Mutational analysis of a minibinder against Wolbachia LtrA

The target was the group II intron-encoded protein LtrA from Wolbachia.

Target sequence: MRCGKPIHLPQRIFDTAYSIVAQYQTEYRGIVQYYKMAYNLHTLSYLKYVMEVSLVKTLASKYKTTCRKIYRKFGAMIENDEGEKRKVIQIRVDRLPSKIPLITHFGAVSLK

Starting binder sequence: DPSQARGIDEFLRFLLRYRRETLREIARRRAARGGDDEDDDAEFADAVIDVLAEAVAEFLYLYRRALRGGRPFPLEELAELLRRHGRRLARVFQ

The predicted pose of the binder on its target:
Amino acid sequence: MRCGKPIHLPQRIFDTAYSIVAQYQTEYRGIVQYYKMAYNLHTLSYLKYVMEVSLVKTLASKYKTTCRKIYRKFGAMIENDEGEKRKVIQIRVDRLPSKIPLITHFGAVSLK
Amino acid sequence: DPSQARGIDEFLRFLLRYRRETLREIARRRAARGGDDEDDDAEFADAVIDVLAEAVAEFLYLYRRALRGGRPFPLEELAELLRRHGRRLARVFQ
């Protein structure tokens, strides 16, 4: 039987889902900025995919649920400045009524 | 930071190797059986990605730790990480 269970990471994840996703995005953006000078787009697509699976498994472990449910709960489409739609993992944190929500995502980077 | 750039490069070369090796193994299996088997190919690819996803999480831990402490990227720990997951991947390819 194929097991699609969450993975246990060597370090404990104590932060909020927002922090986890923001961290993954920060690392992804940093690698892409370095990499676009040195490697091709197929490499960057694979990096994104492996990082996405790692993130989703981490969230699944945190919430004691399946990767499929994580994709359903946090999967979103966003539009970049060029009007292109990108699939991302997105976290929204509502704040006091007078403030806009905090939103972070993983899976889209500006190439500018 | 030269050590950070080197760590990223080493980790990414590891990912590239196993992307290539996965594609080659799927092609070899399809040739051996005379066609596609989407479920078998998916099961193999998923096993590879499960290992790589854990390797990514460990790499990111090393990366964050170095940044947080203002220290060089721990290239020796990365090498051990890659050897460990490389052995796991060898078993998946058997």

All structures and binding effects described here were computed rather than measured, and await experimental confirmation.

1. The first design combined L52F, A53F and R64L in the binder's third helix. L52 had rested on target Y46, A53 on target V53, S54 and K57, and R64 on target Q23. Predicted binding was greatly weakened relative to the starting design, which remained the running best. No reliable bound arrangement emerged. The two phenylalanines may have crowded the interface, but no mutation could be blamed individually.

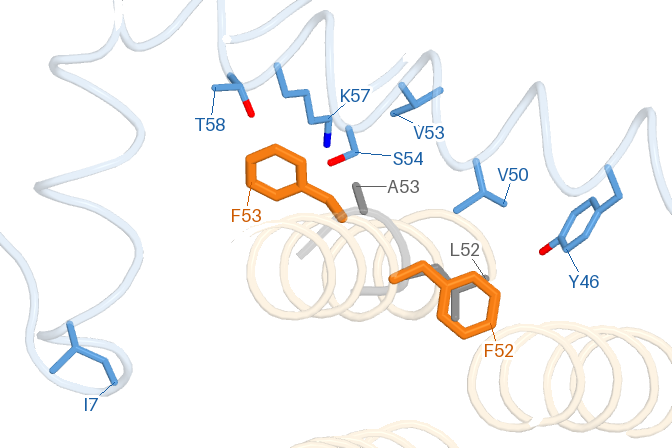
Binder mutations A53F and L52F near target Y46, V50, V53, S54 and K57, with old side chains in gray, new ones in orange and target residues in blue. Dashes in these pictures mark polar contacts in a single prediction; some don't hold up in repeat predictions, and the text doesn't count them.

2. A5S, A53V and F59E altered residues that had respectively touched target Y34, lain against target V53, S54 and K57, and grazed target I31. Compared with the running best, they were predicted to reduce affinity sharply. Binder S5 and V53 kept the earlier contacts, whereas E59 approached target E27. Repulsion between the carboxylates was one plausible cause.

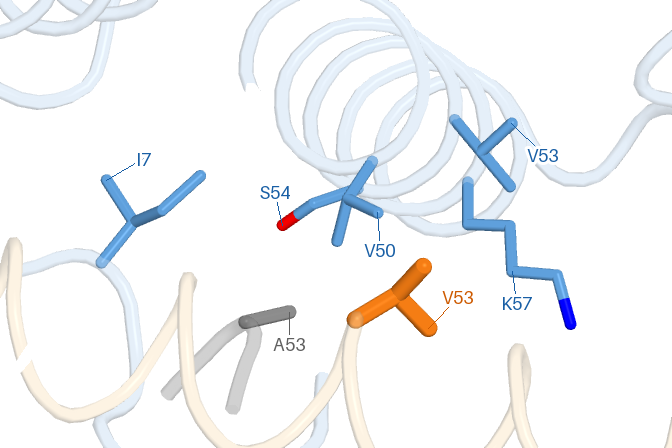
Binder mutation A53V beside target V53, S54 and K57.

3. D9L, V56K and E58F came next. Binder D9 had hydrogen-bonded to target Y39, V56 had nestled against target V50, M51 and S54, and E58 had lacked a stable partner. The combination severely impaired predicted binding, and the complex could not be modelled with confidence. Placing a charged lysine in a largely nonpolar patch was probably costly, although this was not tested alone.

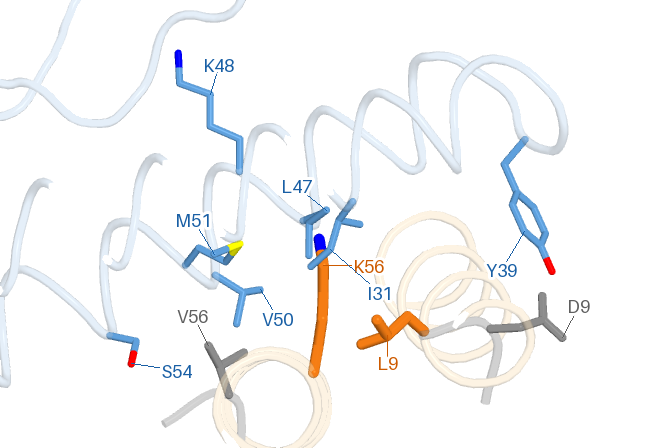
Binder mutations V56K and D9L, overlaid on the earlier design's pose, with target Y39, V50, M51 and S54.

4. A53S added a hydroxyl to the alanine that contacted target V53, S54 and K57 and made a backbone hydrogen bond with target S54. Binding was expected to be essentially unaltered, and alanine was retained. Serine still met target V53 and S54, though the other interactions lapsed. Its small size probably made it tolerable.

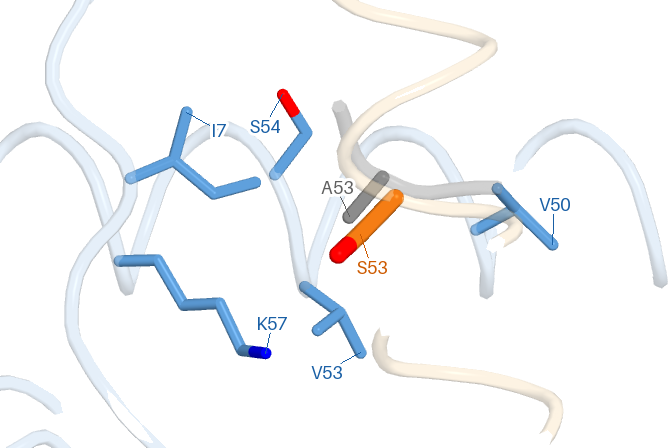
Binder mutation A53S with target V53, S54 and K57.

5. R19Q removed the charge from a second-helix residue lying against target Y46. The edited binder was predicted to bind about as strongly, and was not adopted. Glutamine preserved the contact, suggesting that the tyrosine ring did not require a positive partner.

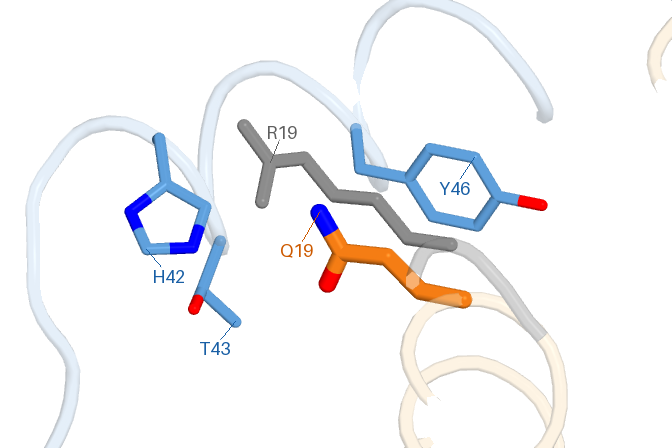
Binder mutation R19Q near target H42, T43 and Y46.

6. A53H introduced a ring where alanine faced target V53, S54 and K57. Predicted binding was weakened relative to the running best. Histidine touched the same residues without the backbone hydrogen bond, and binder A57 parted from target L9. Since serine had lost that bond harmlessly, bulk was the likelier problem.

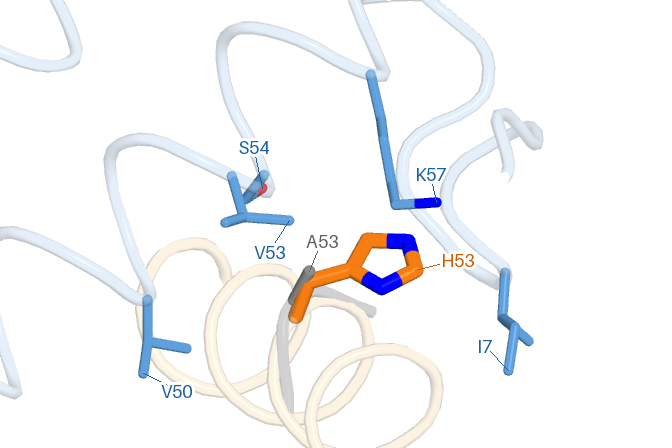
Binder mutation A53H with target V53, S54 and K57.

7. D9P replaced the aspartate near the start of the binder's second helix that hydrogen-bonded to target Y39. It was predicted to enhance affinity, and this design became the running best. Proline gave up the bond and settled against target Y35. Its nonpolar ring suits an aromatic neighbour, and its rigidity may have steadied the first turn of the helix.

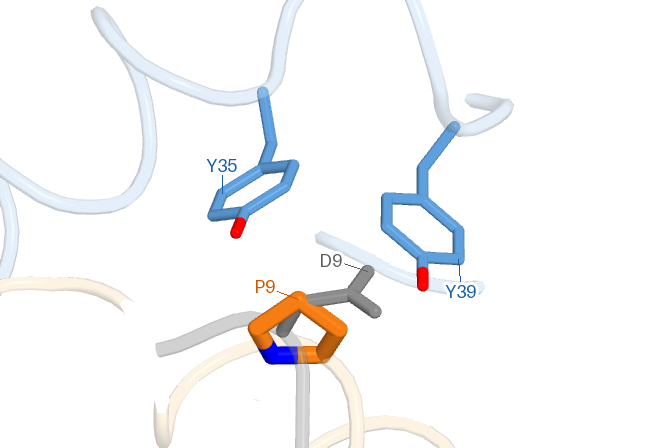
Binder mutation D9P beside target Y35 and Y39.

8. A42D, D50W and L52Y were applied together. Binder A42 had made no lasting contact, D50 had formed a salt bridge with target K57, and L52 had leaned on target Y46. These mutations badly impaired computed binding, leaving no dependable model of the complex. Loss of the charge pair or the bulk of two new aromatics could have been responsible.

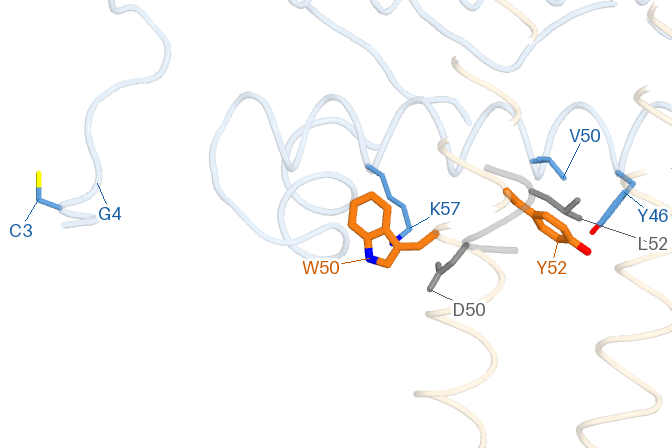
Binder mutations D50W and L52Y near target Y46, V50 and K57.

9. I49M changed the isoleucine set among target Y46, Y49 and V53. Given this mutation, little difference in binding was expected, and isoleucine stayed. Methionine exchanged target Y46 for V50 while keeping the other partners, so this patch apparently accepted either sizeable hydrophobic side chain.

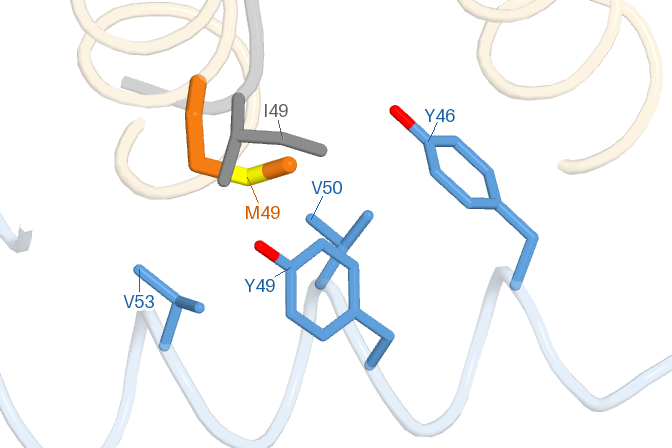
Binder mutation I49M among target Y46, Y49, V50 and V53.

10. A53V was now tested alone, at the alanine adjoining target V53, S54 and K57. The resulting binder was predicted to bind less strongly. Valine still touched target V53 and S54, but binder I49 lost target Y46 and V53, and binder L60 lost target Y24. The branched side chain probably unseated the helix, consistent with room for serine but not histidine.

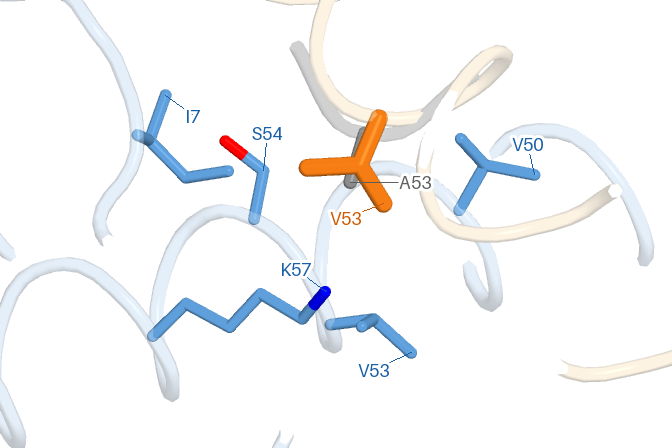
Binder mutation A53V near target V50, V53, S54 and K57.

11. This design carried P9A, A42H and I49G. Binder P9 had contacted target Y35, A42 had no regular partner, and I49 had covered target Y46, Y49 and V53. Predicted binding fell far below that of the running best. Neither A9 nor H42 of the binder held a contact, and G49 only brushed target V53. Stripping away nonpolar surface probably contributed, as might glycine's tendency to loosen helices.

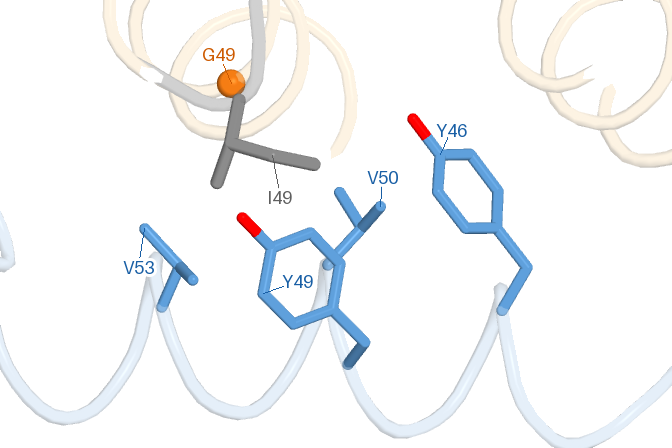
Binder mutation I49G with target Y46, Y49, V50 and V53.

12. E21L, E54Q and Y63I followed. Binder E21 had not steadily engaged the target, E54 had rested on target I7, and Y63 had only skimmed target E27 and I31. Together they were predicted to enhance affinity, and all three passed into the new running best. Q54 kept its contact and added a hydrogen bond to the backbone of target H8, I63 lay against target E27, and L21 remained without a partner. Elsewhere, binder R6 paired with target E27, L12 reached target I31 and V56 reached target Y24, while P9 left target Y35. A better overall fit may have explained the gain, which could not be assigned to one mutation.

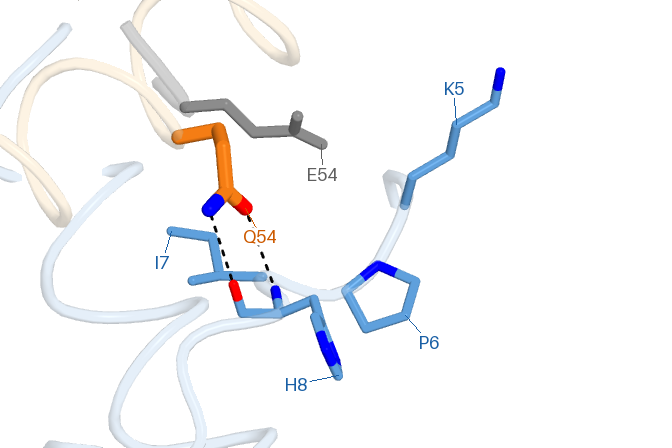
Binder mutation E54Q alongside target P6, I7 and H8.

13. L16S, R19M and I49M affected binder residues that had touched, in turn, target T43, target H42 and Y46, and target Y46, Y49 and V53. The set strongly impaired predicted binding. S16 made only glancing contacts, M19 retained target Y46, and M49 shifted as before. Binder L15 and L52 both lost target Y46, and the R6 salt bridge disappeared. Because I49M and R19Q had each been tolerated earlier, shrinking L16 was the leading suspect, though an unproven one.

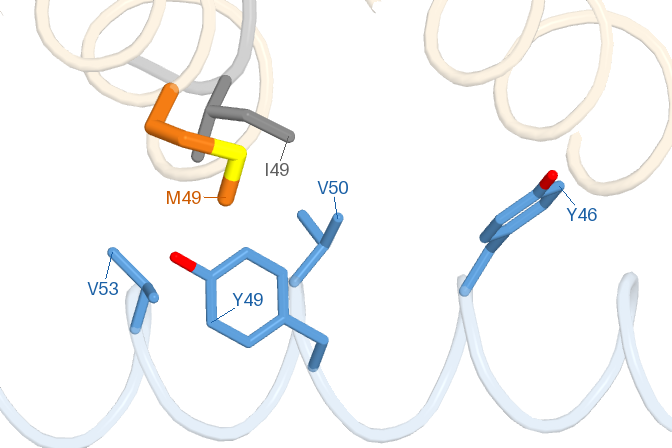
Binder mutation I49M with target Y46, Y49, V50 and V53.

14. R19D, R24E and Q54E made the binder more acidic. R19 had lain on target H42 and Y46, R24 had lacked a consistent contact, and Q54 had engaged target I7 and the H8 backbone. Expected binding was roughly unaltered, and the running best stood. D19 hydrogen-bonded to target H42 and, through backbone, to target Y46, while E24 stayed unengaged. E54 lost the bond to target H8, and binder L15 lost its packing against target Y46, L47 and V50. Gains and losses may have cancelled.

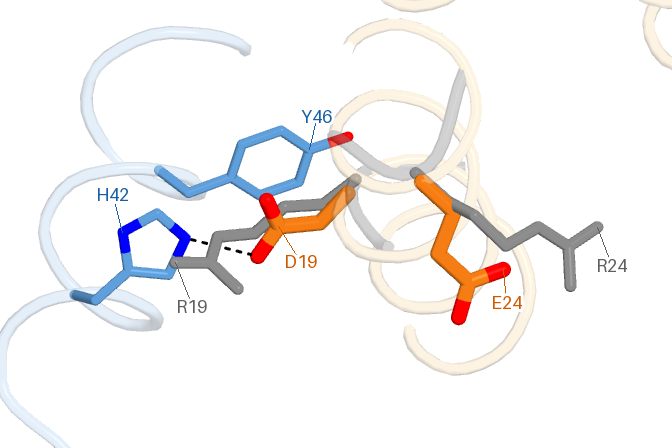
Binder mutations R19D and R24E, with target H42 and Y46.

15. Q54D shortened and charged the residue that met target I7 and hydrogen-bonded to the H8 backbone. This binder was predicted to bind about as strongly, so glutamine was kept. Aspartate still touched target I7 but traded the hydrogen bond for a salt bridge with target K57, while binder D46 lost its pairing with target R2. The bond to target H8 therefore appeared replaceable.

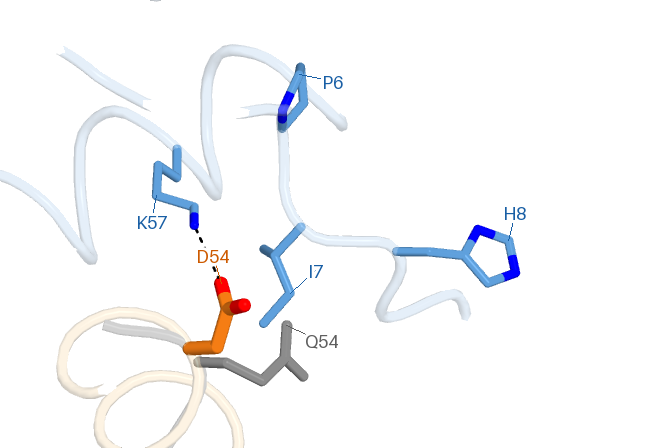
Binder mutation Q54D near target I7, H8 and K57.

16. R6K, Y61R and R68A were combined. Binder R6 and R68 had formed salt bridges with target E27 and D15 respectively, and Y61 had lain against target Q11 and R12. Predicted binding was greatly weakened relative to the running best. None of the replacements held a stable contact, not even the still-positive lysine. The lost charge pairs and aromatic packing were plausible causes, but their effects were not separated.

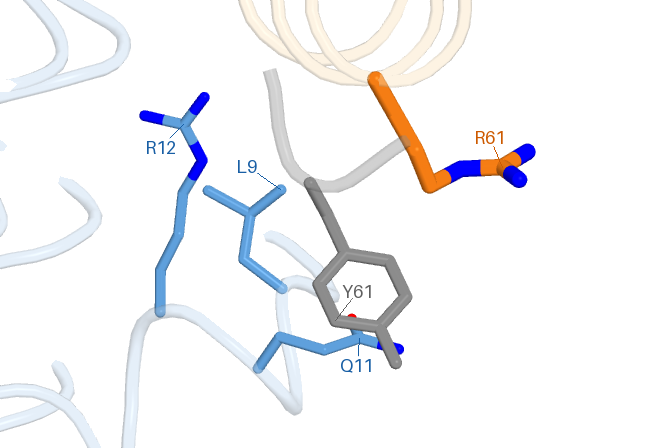
Binder mutation Y61R near target L9, Q11 and R12.

The best design overall was design 12, carrying D9P, E21L, E54Q and Y63I. Its interface was modelled confidently, and its predicted binding was far better than that of the starting design.

Final binder sequence: DPSQARGIPEFLRFLLRYRRLTLREIARRRAARGGDDEDDDAEFADAVIDVLAQAVAEFLYLIRRALRGGRPFPLEELAELLRRHGRRLARVFQ

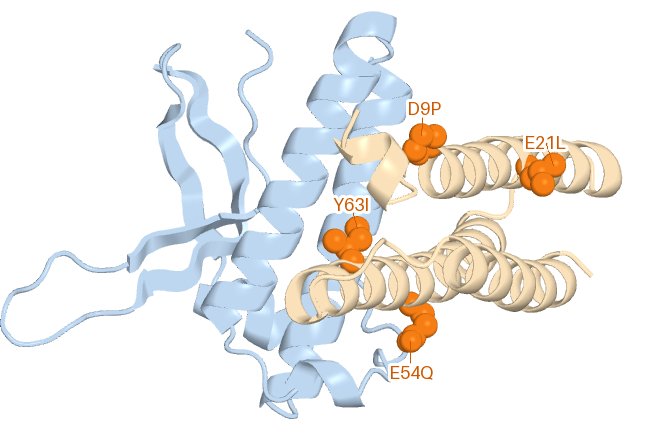
The final complex, with the target in pale blue, the binder in pale orange and side chains that differ from the start as orange spheres.

The predictions favored a largely nonpolar interface built on the binder's second and third helices. Binder L15, I49 and L52 covered the patch around target Y46 and V50, with L16 on target T43. Binder I8 and L12 met target I31, while V56 and L60 met target Y24. Position 49 accepted isoleucine or methionine, whereas position 53 needed a small residue, alanine or serine. Proline at position 9 was the only mutation shown to help by itself, and L21, Q54 and I63 were supported only as a group. Positions 19 and 54 tolerated several polar side chains.

Around this core, the favored design paired binder R6 with target E27, D46 with target R2, D50 with target K57, and R64 and R68 with target D15, and laid Y61 against target Q11 and R12. The predictions argued most directly against valine or histidine at binder position 53. Less certainly, because these changes came in groups, they disfavored aromatics at 50, 52 or 53, small residues at 16 or 49, lysine at 56, glutamate at 59, and loss of the salt bridges or of Y61.